Shaping a minibinder against a DUF4177 protein

The surface our binder covers is a β-strand and the neighbouring helix of a DUF4177 domain-containing protein from Eubacteriales. The binder, 86 residues long, meets it with helices 1 and 3.

Target sequence: MTYKTIVIDQVKKAKKLAMEIENKANEMAKSDWELVTFSTVASGKAVLVFRTQNDAAAEPEKEETPATKENDGTEK

Starting binder: MSEEERKAMLQLLINARVSEFARRRMREEPGISEGRLRRDLDRFGRRLVEEVAEAHGVSPAMRRYLQAMRRLFVRIVTRNAIAARS

In silico complex, binder last:
């Protein structure tokens, strides 16, 4: 099981931010990534956590978690 | 804790509880329809946000925000749970 974090940024309006979150979740679902959780962490920014059990879907990003320093435990 | 950090923490708390409830519902009733699952999660999530809002003394604006984000998460979780079953 592999996890991935995606940041949505520069979306100042809350309604548009919500739409972007849902669009990203739907996009990732097409490649077998399930949204685990999300949080809006600052004006115009949201952090989304995805996971997959499909090793093929995860291979391209395995070694390159972006240096996710903003991961406040991101998931915490 | 800043208001932004509190908002983020409360969203994570709510989302975790909604996810746990969804897994429980799917275990209890594996054939549950998407419509019933969504309704059950929405009812659970709405009550949860009200309880969280009261316990943490959040403003009415924050409560409305948490409800909106909870509704969004419920939609996504419902779809994911049904898709994973097939």
């Amino acid at each position: 099981m592999t996890y991935k974090t995606i940041v949505i940024d520069q979306v100042k309006k809350a309604k548009k931010l919500a739409m972007e979150i849902e669009n990203k979740a739907n996009e990732m679902a097409k490649s077998d990534w399930e949204l685990v959780t999300f949080s809006t962490v600052a004006s115009g920014k949201a952090v989304l956590v995805f996971r997959t059990q499909n090793d093929a879907a995860a291979e391209p990003e395995k070694e390159e978690t972006p240096a996710t320093k903003e991961n406040d435990g991101t998931e915490k | 804790m800043s208001e932004e950090e509190r908002k983020a923490m409360l969203q994570l708390l709510i989302n975790a509880r909604v996810s746990e409830f969804a897994r429980r519902r799917m275990r209890e009733e594996p054939g549950i329809s998407e419509g019933r699952l969504r309704r059950d999660l929405d009812r659970f999530g709405r009550r949860l946000v009200e309880e969280v809002a009261e316990a943490h003394g959040v403003s009415p604006a924050m409560r409305r925000y948490l409800q909106a984000m909870r509704r969004l998460f419920v939609r996504i979780v419902t779809r994911n749970a049904i898709a994973a079953r097939s």

Every structure and outcome here is computed, and none is confirmed by experiment. Each mutant carries replacements in the binder and is compared with the baseline, the best design so far. Only an improvement becomes the new baseline.

1. True or false: N15V strengthens binding to the target? Result: False; predicted binding gets much weaker. On binder helix 1, Asn15 hydrogen-bonds to the target's Thr37 and Phe38 backbone. Valine's side chain can form neither bond, which may be why this mutant cannot be reliably placed on the target.

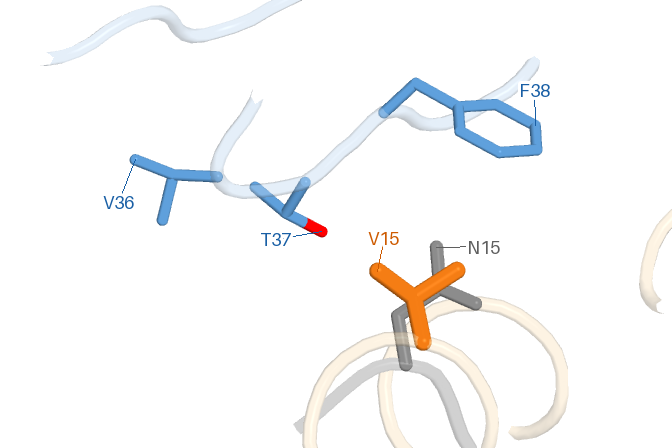
N15V beside target Val36, Thr37 and Phe38, with the old side chain gray, the new one orange and target residues blue. In every panel, a dashed line is a polar contact in that particular model; the text counts only contacts that most of the models share.

2. Does E4M/N15H/L72F disrupt association with the target? Result: Yes, modelled association is severely disrupted. In the baseline, Glu4 grazes the target, Asn15 supplies hydrogen bonds, and Leu72 on helix 3 rests against target Ala18, Ile21, Glu22 and Phe38. The mutant has no convincing bound arrangement, and we cannot blame any one replacement.

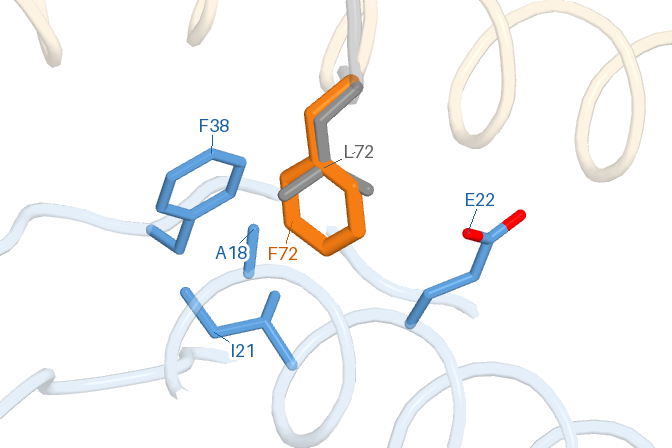
L72F laid onto the earlier design's pose, with target Ala18, Ile21, Glu22 and Phe38.

3. Would you expect Q11W to keep, gain or lose binding? Result: Likely to lose a great deal. Gln11 on binder helix 1 hydrogen-bonds to the backbone and side chain of target Thr40. Bulky tryptophan probably cannot reproduce that polar fit, and no dependable complex emerges.

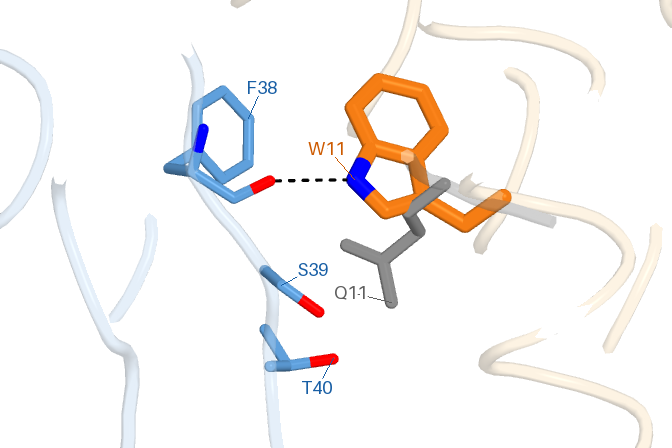
Q11W beside target Phe38, Ser39 and Thr40.

4. How does K7Y/S19A/Y65H stack up against the baseline? Result: Behind it on predicted binding. Binder positions 7 and 19, on helix 1, hardly engage the target before or after. Tyr65 on helix 3 leans on and hydrogen-bonds to target Thr40, whereas histidine finds no lasting partner. Binder Arg79 also loses its bond to target Asn26. Either loss could contribute.

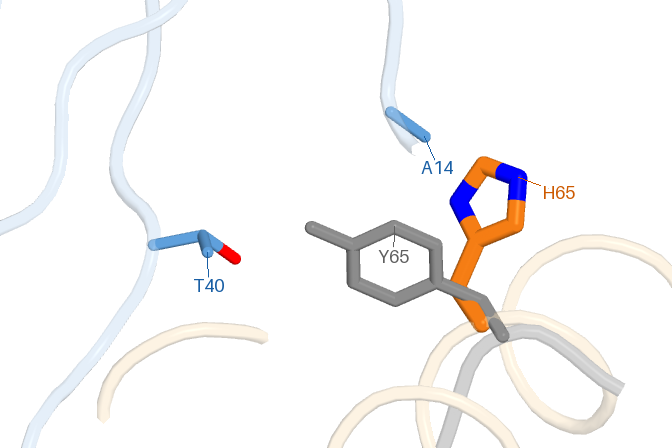
Y65H beside target Ala14 and Thr40.

5. Does M69F undermine what the baseline does well? Result: No, it builds on it, improving predicted binding. Met69 on binder helix 3 lies against target Phe38; phenylalanine also reaches Ala18, Ile21 and Thr40. Its ring appears to fill a largely hydrophobic groove between the target's helix and strand. We carry M69F forward.

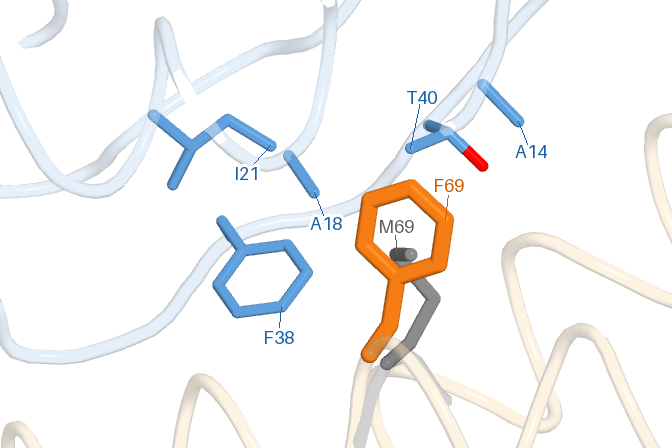
M69F among target Ala18, Ile21, Phe38 and Thr40.

6. True or false: F69L strengthens binding? Result: False; computed binding falls sharply. Where binder Phe69 spans the groove, leucine leaves the binder's placement uncertain. Hydrophobicity alone seems insufficient without the ring's breadth.

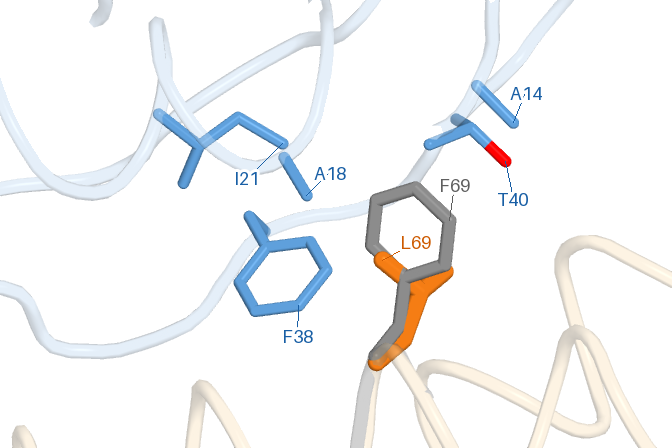
F69L laid onto the earlier design's pose, with target Ala18, Ile21, Phe38 and Thr40.

7. Does Y65E disrupt association? Result: Yes, predicted association suffers badly. Binder Tyr65 now contacts target Ala14 as well as bonding to Thr40, while glutamate only brushes Thr40. A shorter, negative side chain seems a poor substitute for the ring and its hydroxyl.

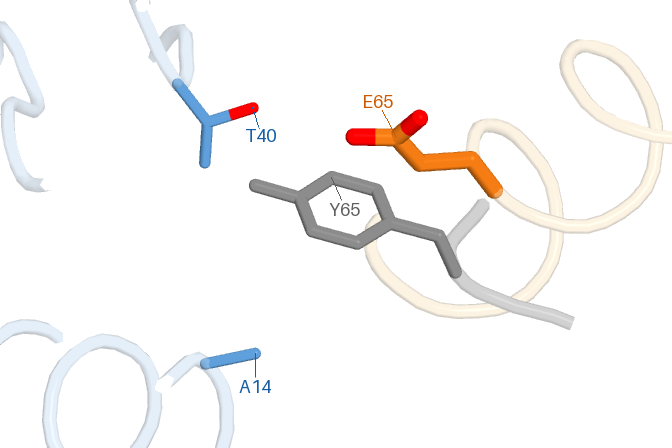
Y65E beside target Ala14 and Thr40.

8. Could you tell me whether L12T should keep, gain or lose binding? Result: Likely to lose it, by a wide margin. Leu12 on binder helix 1 sits against target Ser39; threonine instead makes a backbone hydrogen bond with Thr37. Binder Tyr65 leaves target Ala14, but other packing appears, so the contacts do not readily explain so large a drop.

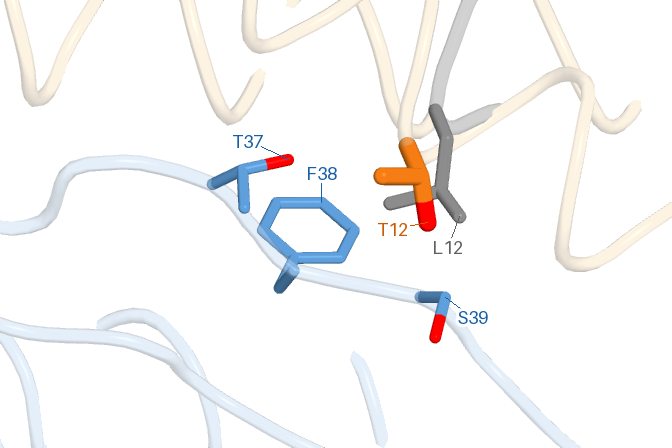
L12T beside target Thr37, Phe38 and Ser39.

9. How does A68I compare with the baseline? Result: Ahead of it on modelled binding. Ala68 on binder helix 3 has no regular partner, whereas isoleucine reaches target Lys15. The added nonpolar surface apparently outweighs losing binder Ala8's backbone bond to target Ser39 and binder Leu72's contact with target Glu22. We keep A68I.

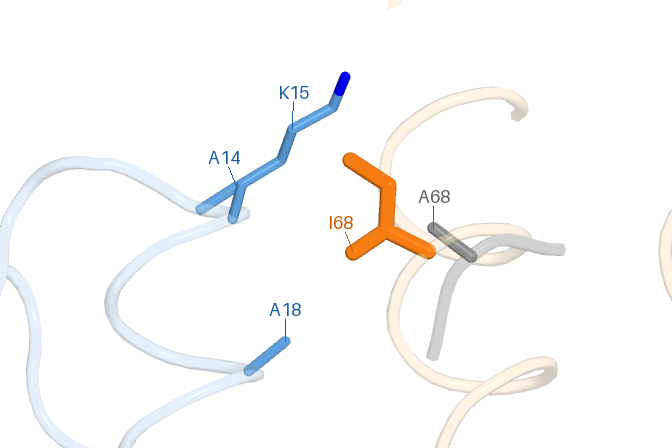
A68I beside target Ala14, Lys15 and Ala18.

10. Does E4D undermine the baseline's strengths? Result: No, predicted binding keeps pace. Glu4, early in binder helix 1, touches target Ala42 and bonds to its backbone. The shorter aspartate only skims that loop, but binder Ala8 regains its bond to target Ser39, perhaps compensating. Glu4 stays.

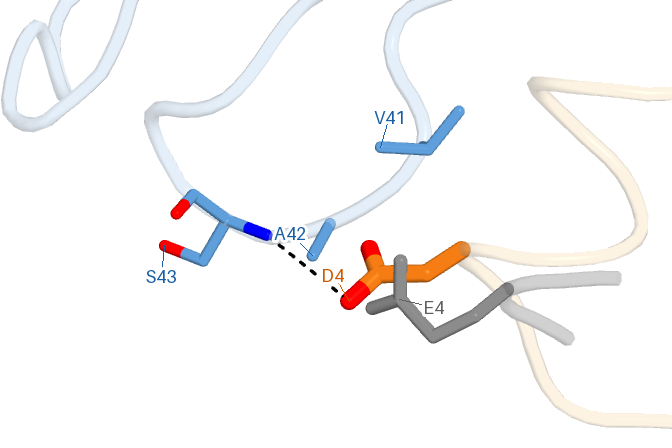
E4D beside target Val41, Ala42 and Ser43.

11. True or false: K7Q/Y65R/L66F strengthens binding? Result: True, predicted binding improves. Where binder Lys7 scarcely makes contact, glutamine meets target Val41 and bonds to the Ala42 backbone. Binder Arg65 keeps target Ala14 and trades Thr40 for packing against Ala42 and a bond to the Val41 backbone. Position 66 has no steady partner either way, and binder Gln11 loses its bond to the target's Thr40 backbone. A better grip on the loop plausibly helps, though no replacement is isolated. All three enter the baseline.

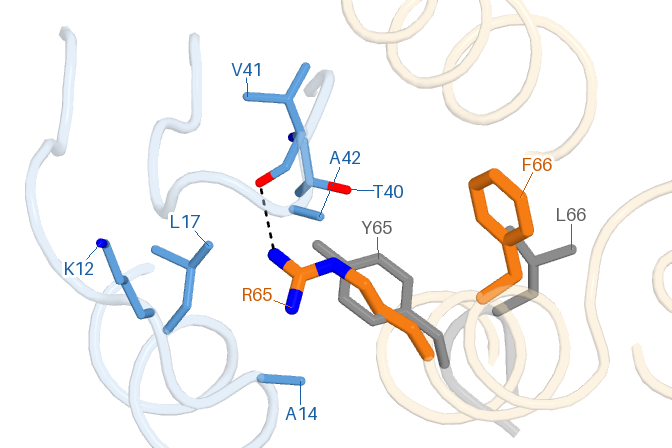
Y65R/L66F with target residues including Ala14, Thr40, Val41 and Ala42.

12. Does Q7E/I68A/F69M disrupt association? Result: Yes, computed association is greatly weakened. Binder Glu7 retains glutamine's contacts, but Ala68 gives up target Ala14 and Lys15, and Met69 misses target Ile21. Binder Arg65 also loses its hydrogen bond. Reversing two earlier gains probably matters, although the new charge may too.

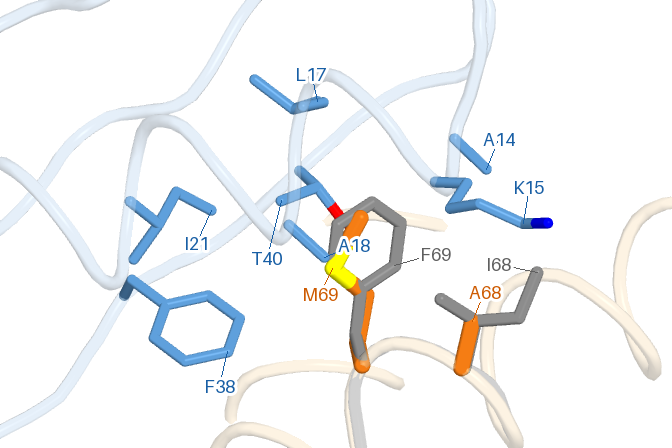
I68A/F69M with target residues including Ala14, Lys15, Ile21 and Phe38.

13. Do you expect N15D to keep, gain or lose binding? Result: Likely to lose binding. Binder Asp15 preserves the bond to target Thr37 but not to the Phe38 backbone, and binder Gln11 lets go of target Thr40. Aspartate has asparagine's shape without its amide NH₂, suggesting that a hydrogen-bond donor matters here.

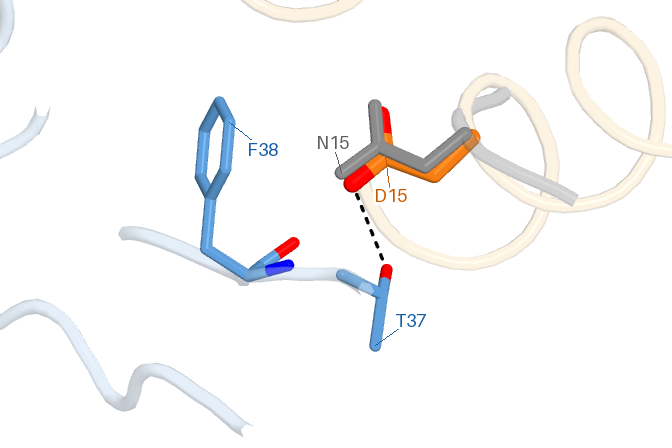
N15D beside target Thr37 and Phe38.

14. Where does R65E/F69L/L72K stand against the baseline? Result: Behind it on predicted binding. Binder Glu65 retains only target Ala14, and Leu69 loses target Ala14, Ile21 and Thr40. Binder Lys72 gains a salt bridge to target Glu22 while leaving Ile21 and Phe38. That charge pair apparently cannot repay the losses in groove and loop.

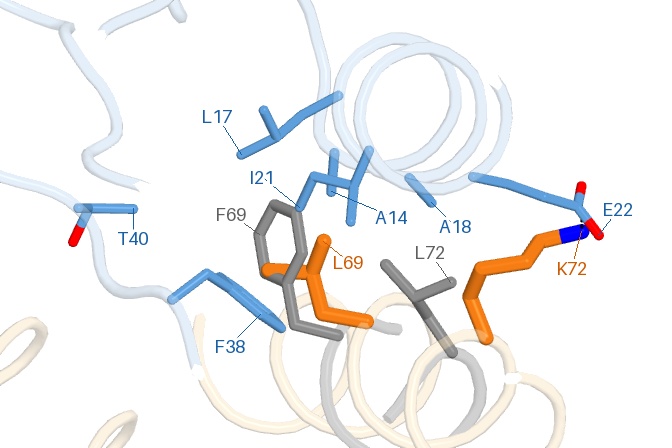
F69L/L72K with target residues including Ala18, Ile21, Glu22 and Phe38.

15. Does F69L/F73K/R79W undermine the baseline's hold? Result: Yes, modelled binding is heavily undermined. Binder Leu69 reaches only target Leu17 and Phe38. Further along helix 3, Phe73 covers target Val36, Thr37 and Phe38; lysine bonds to Thr37 and touches Phe38 but abandons Val36. Binder Trp79 forfeits arginine's bond to target Asn26. Thinner packing is a plausible cause, with the blame unresolved.

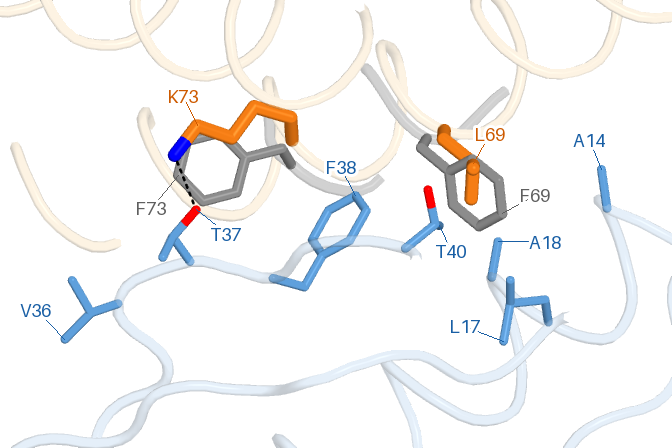
F69L/F73K with target residues including Leu17, Val36, Thr37 and Phe38.

16. True or false: E4D/R65E/F69L strengthens binding? Result: False; binding is predicted to weaken. Binder Asp4 loses glutamate's current contacts with target Val41 and Ser43, Glu65 releases target Val41 and Ala42, and Leu69 covers less of the groove. Binder Gln7 also slips off the loop, so several losses probably combine.

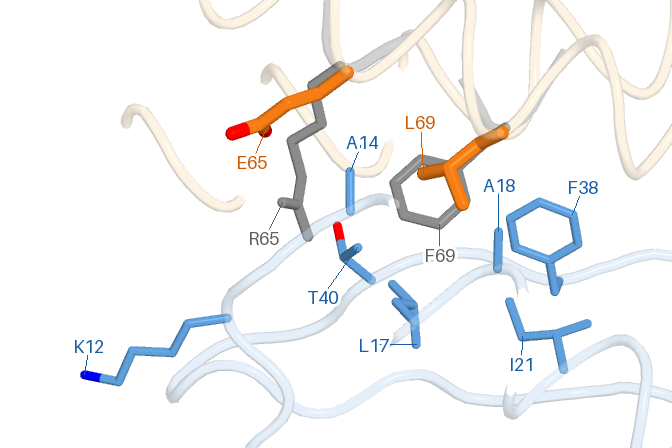
R65E/F69L with target residues including Ala14, Leu17, Ala18 and Phe38.

17. Does A8V disrupt association? Result: No, predicted association is essentially unaffected. Ala8 on binder helix 1 now only grazes the strand, while valine settles against target Ser39. There seems to be room for it but little reward, and Ala8 stays.

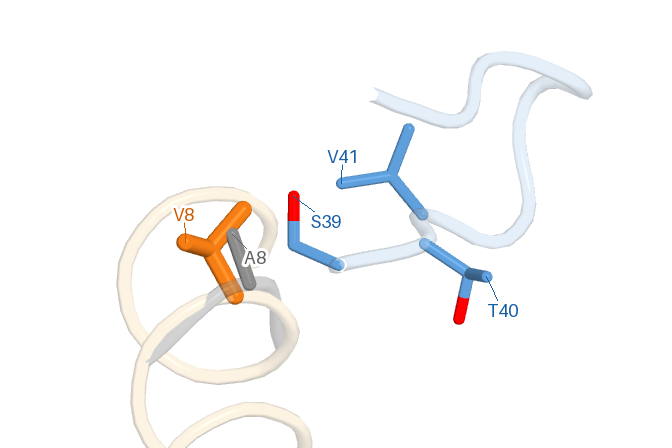
A8V beside target Ser39, Thr40 and Val41.

18. May I ask whether A8N/F69V/R75N should keep, gain or lose binding? Result: Likely to lose heavily. Binder Asn8 gains a bond to the target's Thr40 backbone, but Val69 touches only target Leu17 and Phe38. On binder helix 3, Asn75 drops arginine's salt bridge to target Glu22. An underfilled groove, the missing charge pair and fewer loop contacts may all contribute.

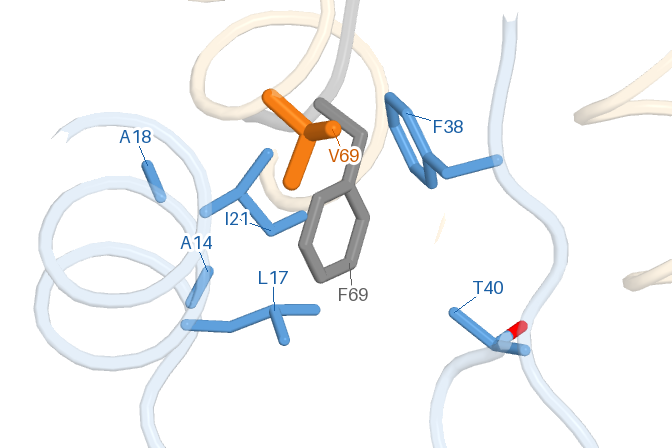
F69V with target residues including Leu17, Ile21, Phe38 and Thr40.

19. How does L12F measure up to the baseline? Result: Roughly level on computed binding. Binder Leu12 contacts target Ser39, and phenylalanine adds Thr37 and Phe38. Broader contact need not bring a gain, and Leu12 stays.

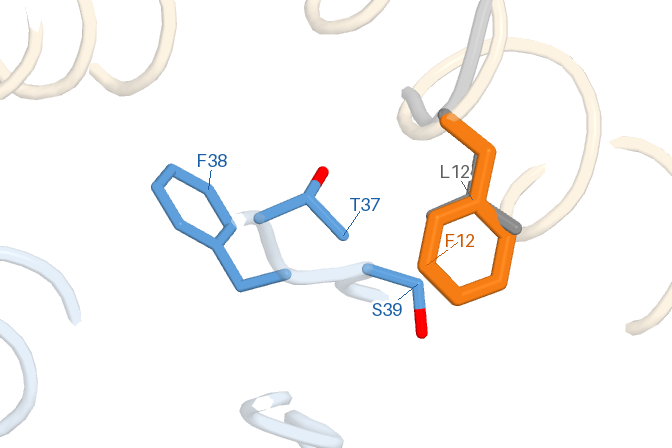
L12F beside target Thr37, Phe38 and Ser39.

The best design overall is mutant 11, carrying K7Q/Y65R/L66F/A68I/M69F. Its interface is modelled with confidence, and its predicted binding is far better than the starting binder's.

Final sequence: MSEEERQAMLQLLINARVSEFARRRMREEPGISEGRLRRDLDRFGRRLVEEVAEAHGVSPAMRRRFQIFRRLFVRIVTRNAIAARS

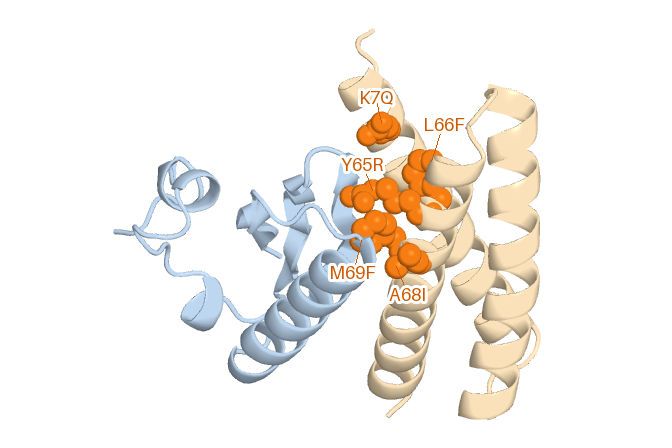
The final complex, with the target pale blue, the binder pale orange and side chains that differ from the start as orange spheres.

So what does this target want? In the groove, the predictions favor phenylalanine at binder position 69, flanked by hydrophobic Ile68, Leu72 and Phe73, though the last two are never changed alone. Along the strand, they favor the binder amides Gln11 and Asn15, hydrogen-bonding to target Thr37, Phe38 and Thr40, with leucine or phenylalanine at position 12.

Around target Val41 and Ala42, the favored design uses long polar side chains, Gln7 and Arg65, to reach the backbone, though their support comes from combined replacements. It also keeps binder Arg75 and Arg79 paired with target Glu22 and Asn26.

The predictions argue against smaller side chains at binder position 69, glutamate at 65, threonine at 12, tryptophan at 11, and giving up the amide at 15.